# An antibody Fv against a sigma-70 region 2 domain

A tryptophan, the bulkiest of side chains, marks the largely helical site studied here. The target is an RNA polymerase sigma-70 region 2 domain-containing protein from *Flavivirga rizhaonensis*. All structures and binding effects below are computed predictions, not measurements.

Target: MNNKIFSNKELMERVKRSDHKAYKLLYERLWESLYIKAFSMLGDKDLAKDVIQDIWISLWEGRSEIKNDNIEGYLMNAVRFKVYNEFRNLKYQNYLLS

Starting Fv: VH: EVQLVESGGGLVKPGGSLRLSCAASGFTFDEYFMSWVRQTPEKRLEWVATILPYIDLTYFPDSVQGRFTISRDNAKNSLYLQMNSLRAEDTAVYYCARVDDDNNPGSFDSWGQGTTVTVSS VL: DIVMTQTPLSLSVTPGQPASISCKSSQSLLAIFGINFLNWYLQKPGQSPQLLIYLASSRASGVPDRFSGSGSGTDFTLKISRVEAEDVGVYYCLQLLGLRGTFGGGTKVEIK

Modelled complex:
Amino acid sequence: MNNKIFSNKELMERVKRSDHKAYKLLYERLWESLYIKAFSMLGDKDLAKDVIQDIWISLWEGRSEIKNDNIEGYLMNAVRFKVYNEFRNLKYQNYLLS
Amino acid sequence: EVQLVESGGGLVKPGGSLRLSCAASGFTFDEYFMSWVRQTPEKRLEWVATILPYIDLTYFPDSVQGRFTISRDNAKNSLYLQMNSLRAEDTAVYYCARVDDDNNPGSFDSWGQGTTVTVSS
Amino acid sequence: DIVMTQTPLSLSVTPGQPASISCKSSQSLLAIFGINFLNWYLQKPGQSPQLLIYLASSRASGVPDRFSGSGSGTDFTLKISRVEAEDVGVYYCLQLLGLRGTFGGGTKVEIK
């Protein structure tokens, strides 16, 4: 499957049909920009990697239920909310240790 | 068009308090990290506070920790900086700034015009 | 506690000549994929700071191509290939990671 032939929308339609090759291509196209967003907010390489890994796992597991036709925007928003949850967890842990 | 308008600056004596406001428009305010950055008379830029959207989590440098409080009212698209126990070294122009995590990640991509705070006896 | 050291403190440049500004960080700003989280700002007289360069080498929208950023790790450079009158002002580098920011001391650029 040629990376340049298919749009991200087309790849996501194939992902909904459990196409592993389309999923890999979508990951390869988007992984770096998602990581840059997560890391710029978190400032921690390992937390940023965990956020991105969780998002891609969740995309695959929930692939048939996603209705957004802008997969790039969907995933960027998912990064933002996942980062918020990481900060919420850190704030709660620091509160308990004080 | 993104707009940030600061207000509330003025002259105040050491030990006094002042509250700055920033009115935001042209973007979805409640989804952005927001910061205050100040510029001293010597033209040095200093970050002074950051607040997350939806979570009351805030960050400050040691120079203002315990004296300044940052808050936001997402319903009013407004950001605030409460400054207590003011010192002469807090004299600066205070800017409201938006933290970008999308087009220009890791940057302050939009700044207001600034409001001047002078702490003098 | 990242310290940003900017040199020179000021530049006086003949119009049309190049200018170069250095920024050094006390810790590496390098992330994976070879990405460095370093910004450059220009504050023109009487104006608020404006973003020129993000991710060390990417120009913000509307920034002329005579501005270029380079460097990696701890050493970064902003170059202006041909200084114009509108480029006068104070230039700052910034690191902004994990909601905390540190600016360089600034470099004043003037036309002589």

H: and L: mark the binder's heavy and light chains, numbered sequentially along each; unprefixed residues belong to the target. Each step is compared with the parent, the best design so far. The starting design has no reliable pose.

## Light- and heavy-chain loops

Problem 1. Does L:L55D reduce the binder's affinity for the target?

Solution. Yes, predicted affinity decreases. This CDR-L2 change trades a hydrophobic side chain for a charge, but neither design docks reliably, so contacts cannot explain the result.

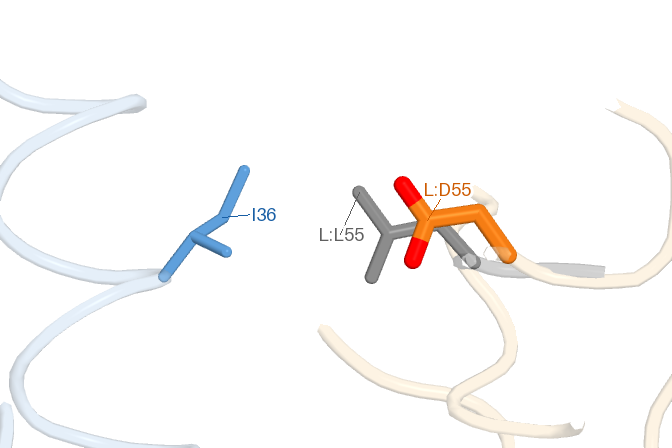
L:L55D near Ile36, with the old side chain gray, the new one orange and target residues blue. The close-ups each come from a single predicted structure, whose polar contacts are dashed; the text counts only contacts that most of the models share.

Problem 2. Will L:L96D let the binder engage the target more strongly?

Solution. No, less strongly, by prediction. With aspartate in CDR-L3 the pose remains uncertain, and so does the cause.

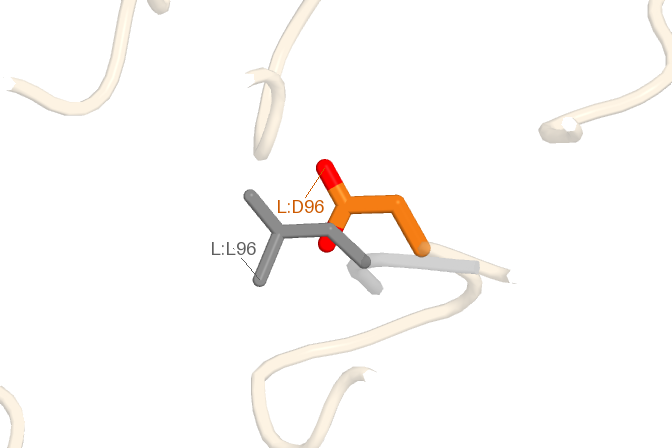
L:L96D, with the old binder overlaid on the new pose and no target residue close enough to draw.

Problem 3. Is binding preserved, improved, or reduced following H:I55V/H:D101V?

Solution. Reduced, in the model. CDR-H2 loses a methyl group and CDR-H3 a charge, but no dependable pose emerges, and their effects cannot be separated.

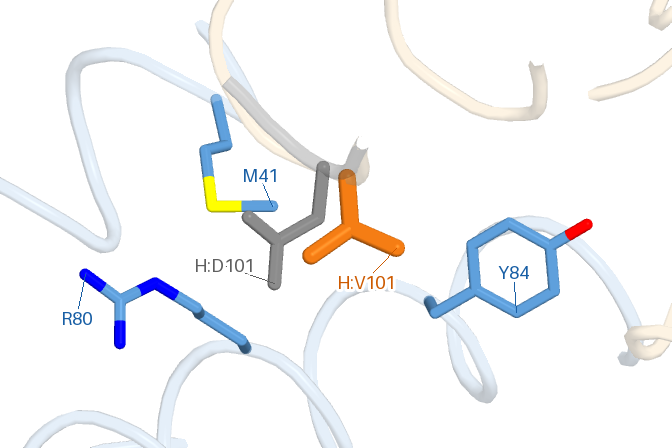
H:D101V near Met41, Arg80 and Tyr84, with the old binder overlaid on the new pose.

Problem 4. What verdict would you give H:F33Y?

Solution. Unfavourable; computed binding goes down. The CDR-H1 ring gains a hydroxyl, again without a trustworthy pose to interpret. The starting design remains the parent.

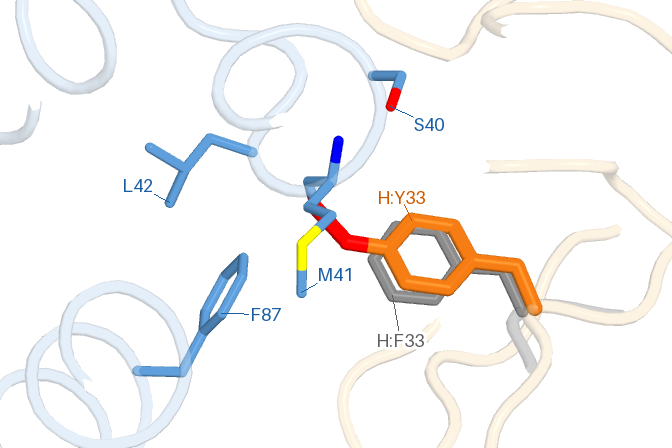
H:F33Y near Ser40, Met41, Leu42 and Phe87, with the old binder overlaid on the new pose.

Problem 5. Would L:I32G make the binder better?

Solution. Probably, yes: predicted binding improves, and the change is kept. The complex now has a credible pose, although L:Gly32 makes no consistent contact. Glycine may remove obstructing bulk or let CDR-L1 bend into a better fit.

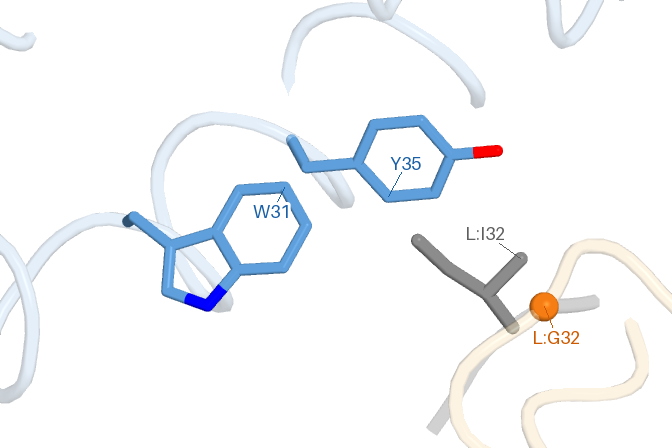
L:I32G beside Trp31 and Tyr35.

## Around Phe39, Arg80 and Tyr84

Problem 6. Should H:L57H/L:F37W go into the affinity-maturation round?

Solution. No; predicted binding falls sharply. In the parent, H:Leu57 rests against Phe87, and L:Phe37 against Ile36, Phe39 and Ser40. The variant has no reliable pose. Histidine may be too polar or tryptophan too large; either could be responsible.

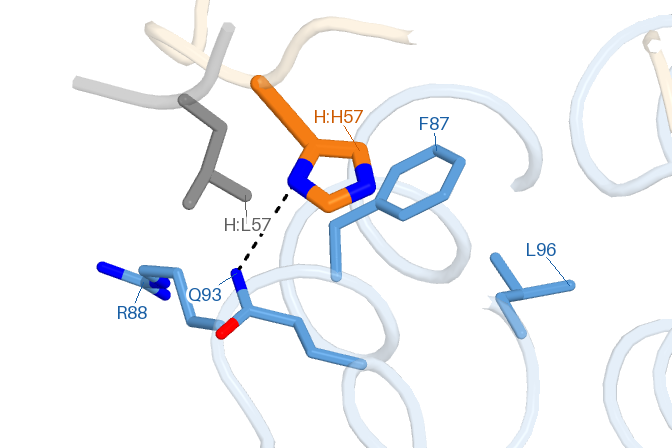
H:L57H with Phe87, Arg88, Gln93 and Leu96.

Problem 7. Does H:Y54R/L:L97I reduce the binder's affinity?

Solution. No, predicted affinity increases, and both changes carry forward. H:Tyr54 lay against Phe81 and Tyr84, whereas the arginine finds no lasting partner. L:Ile97 keeps leucine's contact with Phe39 and also reaches Gly43. Next door, L:Gly98 gains a backbone-to-backbone hydrogen bond with Ser40, while L:Phe33 leaves Glu32. The branched isoleucine may seat CDR-L3 better, but neither change is tested alone.

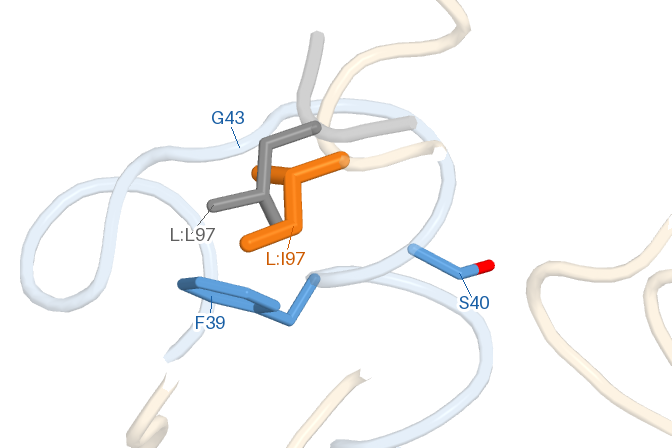
L:L97I with Phe39, Ser40 and Gly43.

Problem 8. Will H:P53E let the binder engage the target more strongly?

Solution. Yes, more strongly, the model predicts, and this becomes the parent. Proline simply leaned on Tyr84. Glutamate lies against both Tyr84 and Arg80, hydrogen-bonding to the first and forming a salt bridge with the second. Matching an acid to this basic, polar patch plausibly explains the gain. H:Phe33 also shifts from Tyr84 to Arg80, L:Leu99 gains a backbone hydrogen bond with Ser40, and H:Asp56 loses its backbone bond to Lys91.

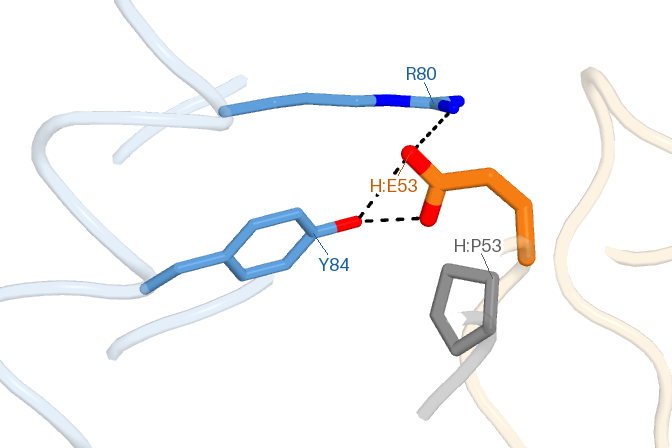
H:P53E with Arg80 and Tyr84.

Problem 9. Is binding preserved, improved, or reduced following L:F37R?

Solution. Greatly reduced, by prediction. The phenyl ring covered Ile36, Phe39 and Ser40; with arginine, the binder no longer docks reliably. This mostly nonpolar patch probably offers too little to pay for burying a charge.

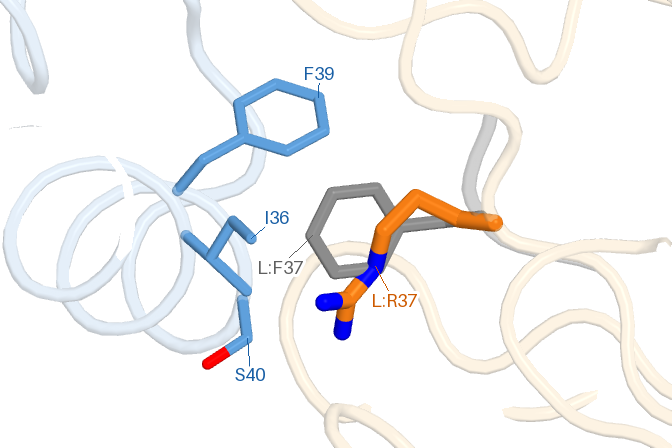
L:F37R with Ile36, Phe39 and Ser40.

Problem 10. What verdict would you give H:F33L/L:L99V?

Solution. Strongly unfavourable; computed binding drops steeply. H:Phe33 spanned Met41 and Arg80, but leucine only grazes Met41. L:Leu99 nestled against Met41 and bonded to the Ser40 backbone, but valine just brushes them. Arg80 also loses its backbone hydrogen bond from H:Glu31, packing with H:Glu53 and salt bridge with H:Asp101. Shrinking both side chains seems to loosen the whole region, though their shares are unknown.

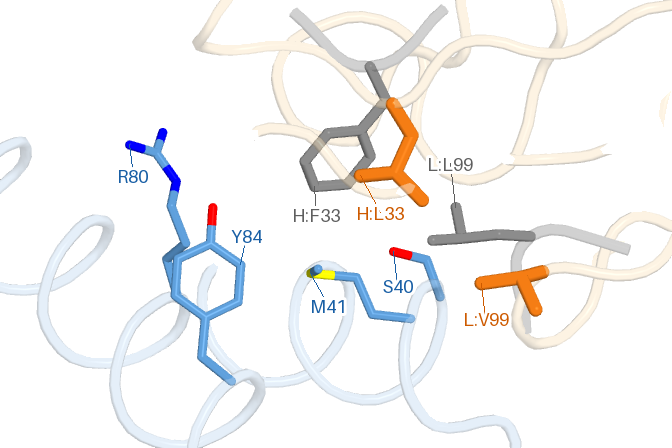
H:F33L/L:L99V with Ser40, Met41, Arg80 and Tyr84.

Problem 11. Would H:L57V make the binder better?

Solution. Probably not; predicted binding looks unchanged, so the parent stays. Leucine touches Tyr84 in this parent, while valine touches Phe87, and H:Glu53 loses its packing against Arg80. One aromatic neighbour apparently serves about as well as the other.

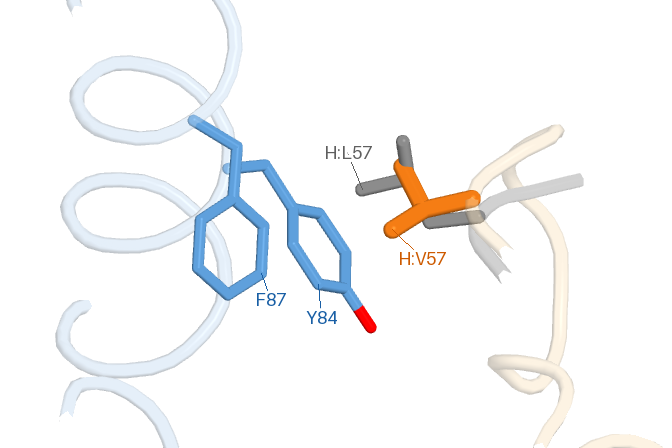
H:L57V with Tyr84 and Phe87.

## Along the helix from Trp31 to Met41

Problem 12. Should L:F37L go into the affinity-maturation round?

Solution. Optional; predicted binding seems unaffected, and the parent keeps phenylalanine. Leucine holds Phe39 and Ser40 but gives up Ile36. The backbone hydrogen bond to Tyr35 passes from L:Gly32 to L:Ala31, and L:Ile35 leaves Tyr35. Set beside arginine, this suggests that hydrophobic character matters more here than a ring.

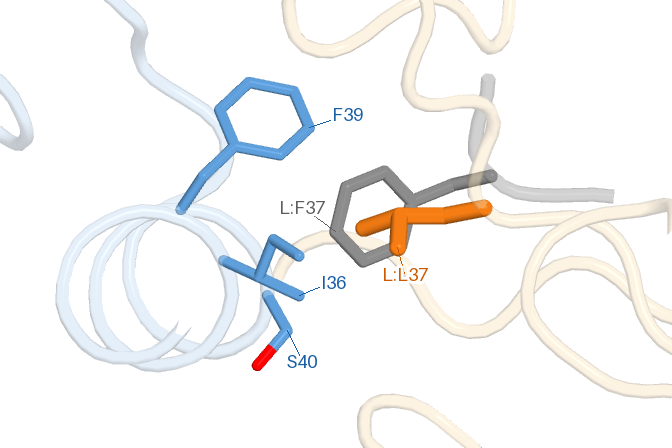
L:F37L with Ile36, Phe39 and Ser40.

Problem 13. Does H:F33Y/L:F33T reduce the binder's affinity?

Solution. Yes, predicted affinity decreases greatly. H:Tyr33 retains Met41 but loses Arg80, which also loses its bond to H:Glu31 and its packing with H:Glu53. L:Phe33 lay against Trp31 and Tyr35, whereas threonine merely skims Glu32; L:Ile35 leaves Tyr35 too. Threonine is probably too small to cover these rings, but the tyrosine may share the blame, having fared worse alone in step 4, albeit without a reliable pose.

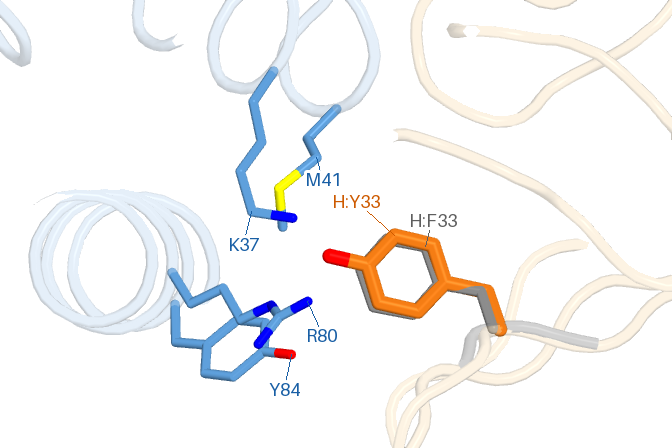
H:F33Y with Lys37, Met41, Arg80 and Tyr84.

Problem 14. Will H:D102N/L:S58K let the binder engage the target more strongly?

Solution. Yes, more strongly in the prediction, and both changes are kept. H:Asp102 hardly reached Met76, whereas asparagine hydrogen-bonds to Lys37. Neither serine nor lysine at L:58 makes a stable contact. L:Ile35 gains Glu32, and the backbone bond to Tyr35 moves from L:Gly32 to L:Ala31. The neutral amide may sit more easily beside the acidic H:Asp101, but the added lysine could also help indirectly.

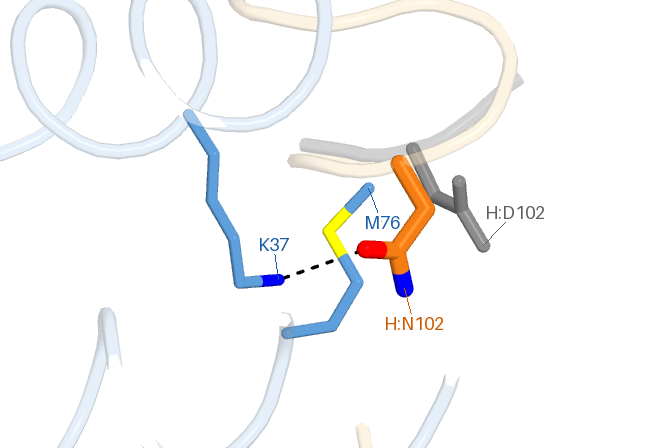
H:D102N with Lys37 and Met76.

Problem 15. Is binding preserved, improved, or reduced following L:F37L/L:I97L?

Solution. Reduced, as modelled, so the parent stands. L:Leu37 again loses Ile36, L:Leu97 keeps Phe39 but loses Gly43, and L:Ile35 leaves Tyr35. Since L:F37L alone was neutral in an earlier parent, suspicion falls on L:I97L or on the two losses combined.

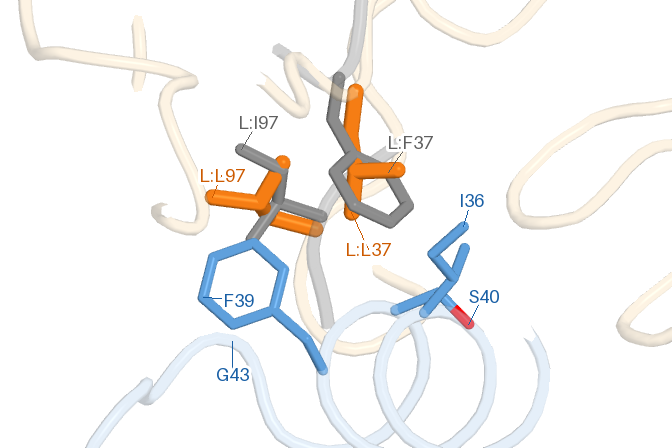
L:F37L/L:I97L with Ile36, Phe39, Ser40 and Gly43.

## The whole interface

The best design comes from step 14 and carries H:P53E/H:Y54R/H:D102N/L:I32G/L:L97I/L:S58K. It has a confidently modelled interface and is predicted to bind far better than the start.

Final Fv: VH: EVQLVESGGGLVKPGGSLRLSCAASGFTFDEYFMSWVRQTPEKRLEWVATILERIDLTYFPDSVQGRFTISRDNAKNSLYLQMNSLRAEDTAVYYCARVDDNNNPGSFDSWGQGTTVTVSS VL: DIVMTQTPLSLSVTPGQPASISCKSSQSLLAGFGINFLNWYLQKPGQSPQLLIYLASKRASGVPDRFSGSGSGTDFTLKISRVEAEDVGVYYCLQLIGLRGTFGGGTKVEIK

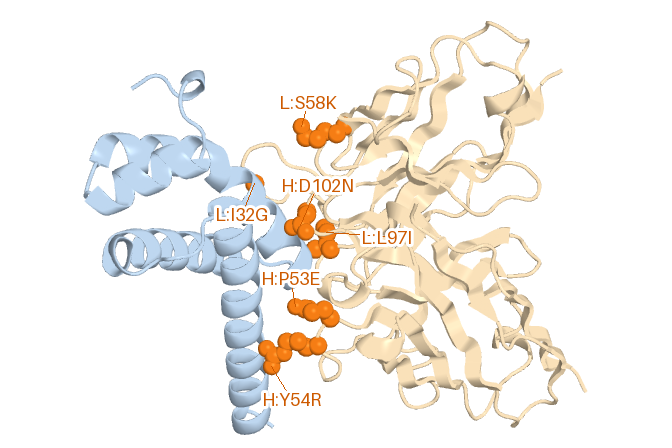
The final complex, target pale blue and binder pale orange, with side chains that differ from the start as orange spheres.

What does this target want? On its charged side, the predictions favour acids: H:Glu53 for Arg80 and Tyr84, and H:Asp101 bridging Lys37 and Arg80, with the amide of H:Asn102 alongside. Phenylalanine at H:33 and leucine at L:99 cover Met41, while H:Leu52 and a leucine or valine at H:57 meet the Tyr84 and Phe87 patch.

Along the helix from Trp31, they favour nonpolar cover: a ring at L:33 for Trp31 and Tyr35, with L:Ile35, L:Leu55 and H:Pro105 around Ile36. Position L:37 suits phenylalanine, or leucine when L:97 is isoleucine. Glycine suits L:32, and the CDR-L3 backbone at L:98 and L:99 pairs with Ser40.

They argue against arginine at L:37, aspartate at L:55 or L:96, tyrosine at H:33, and shrinking H:33 and L:99 together.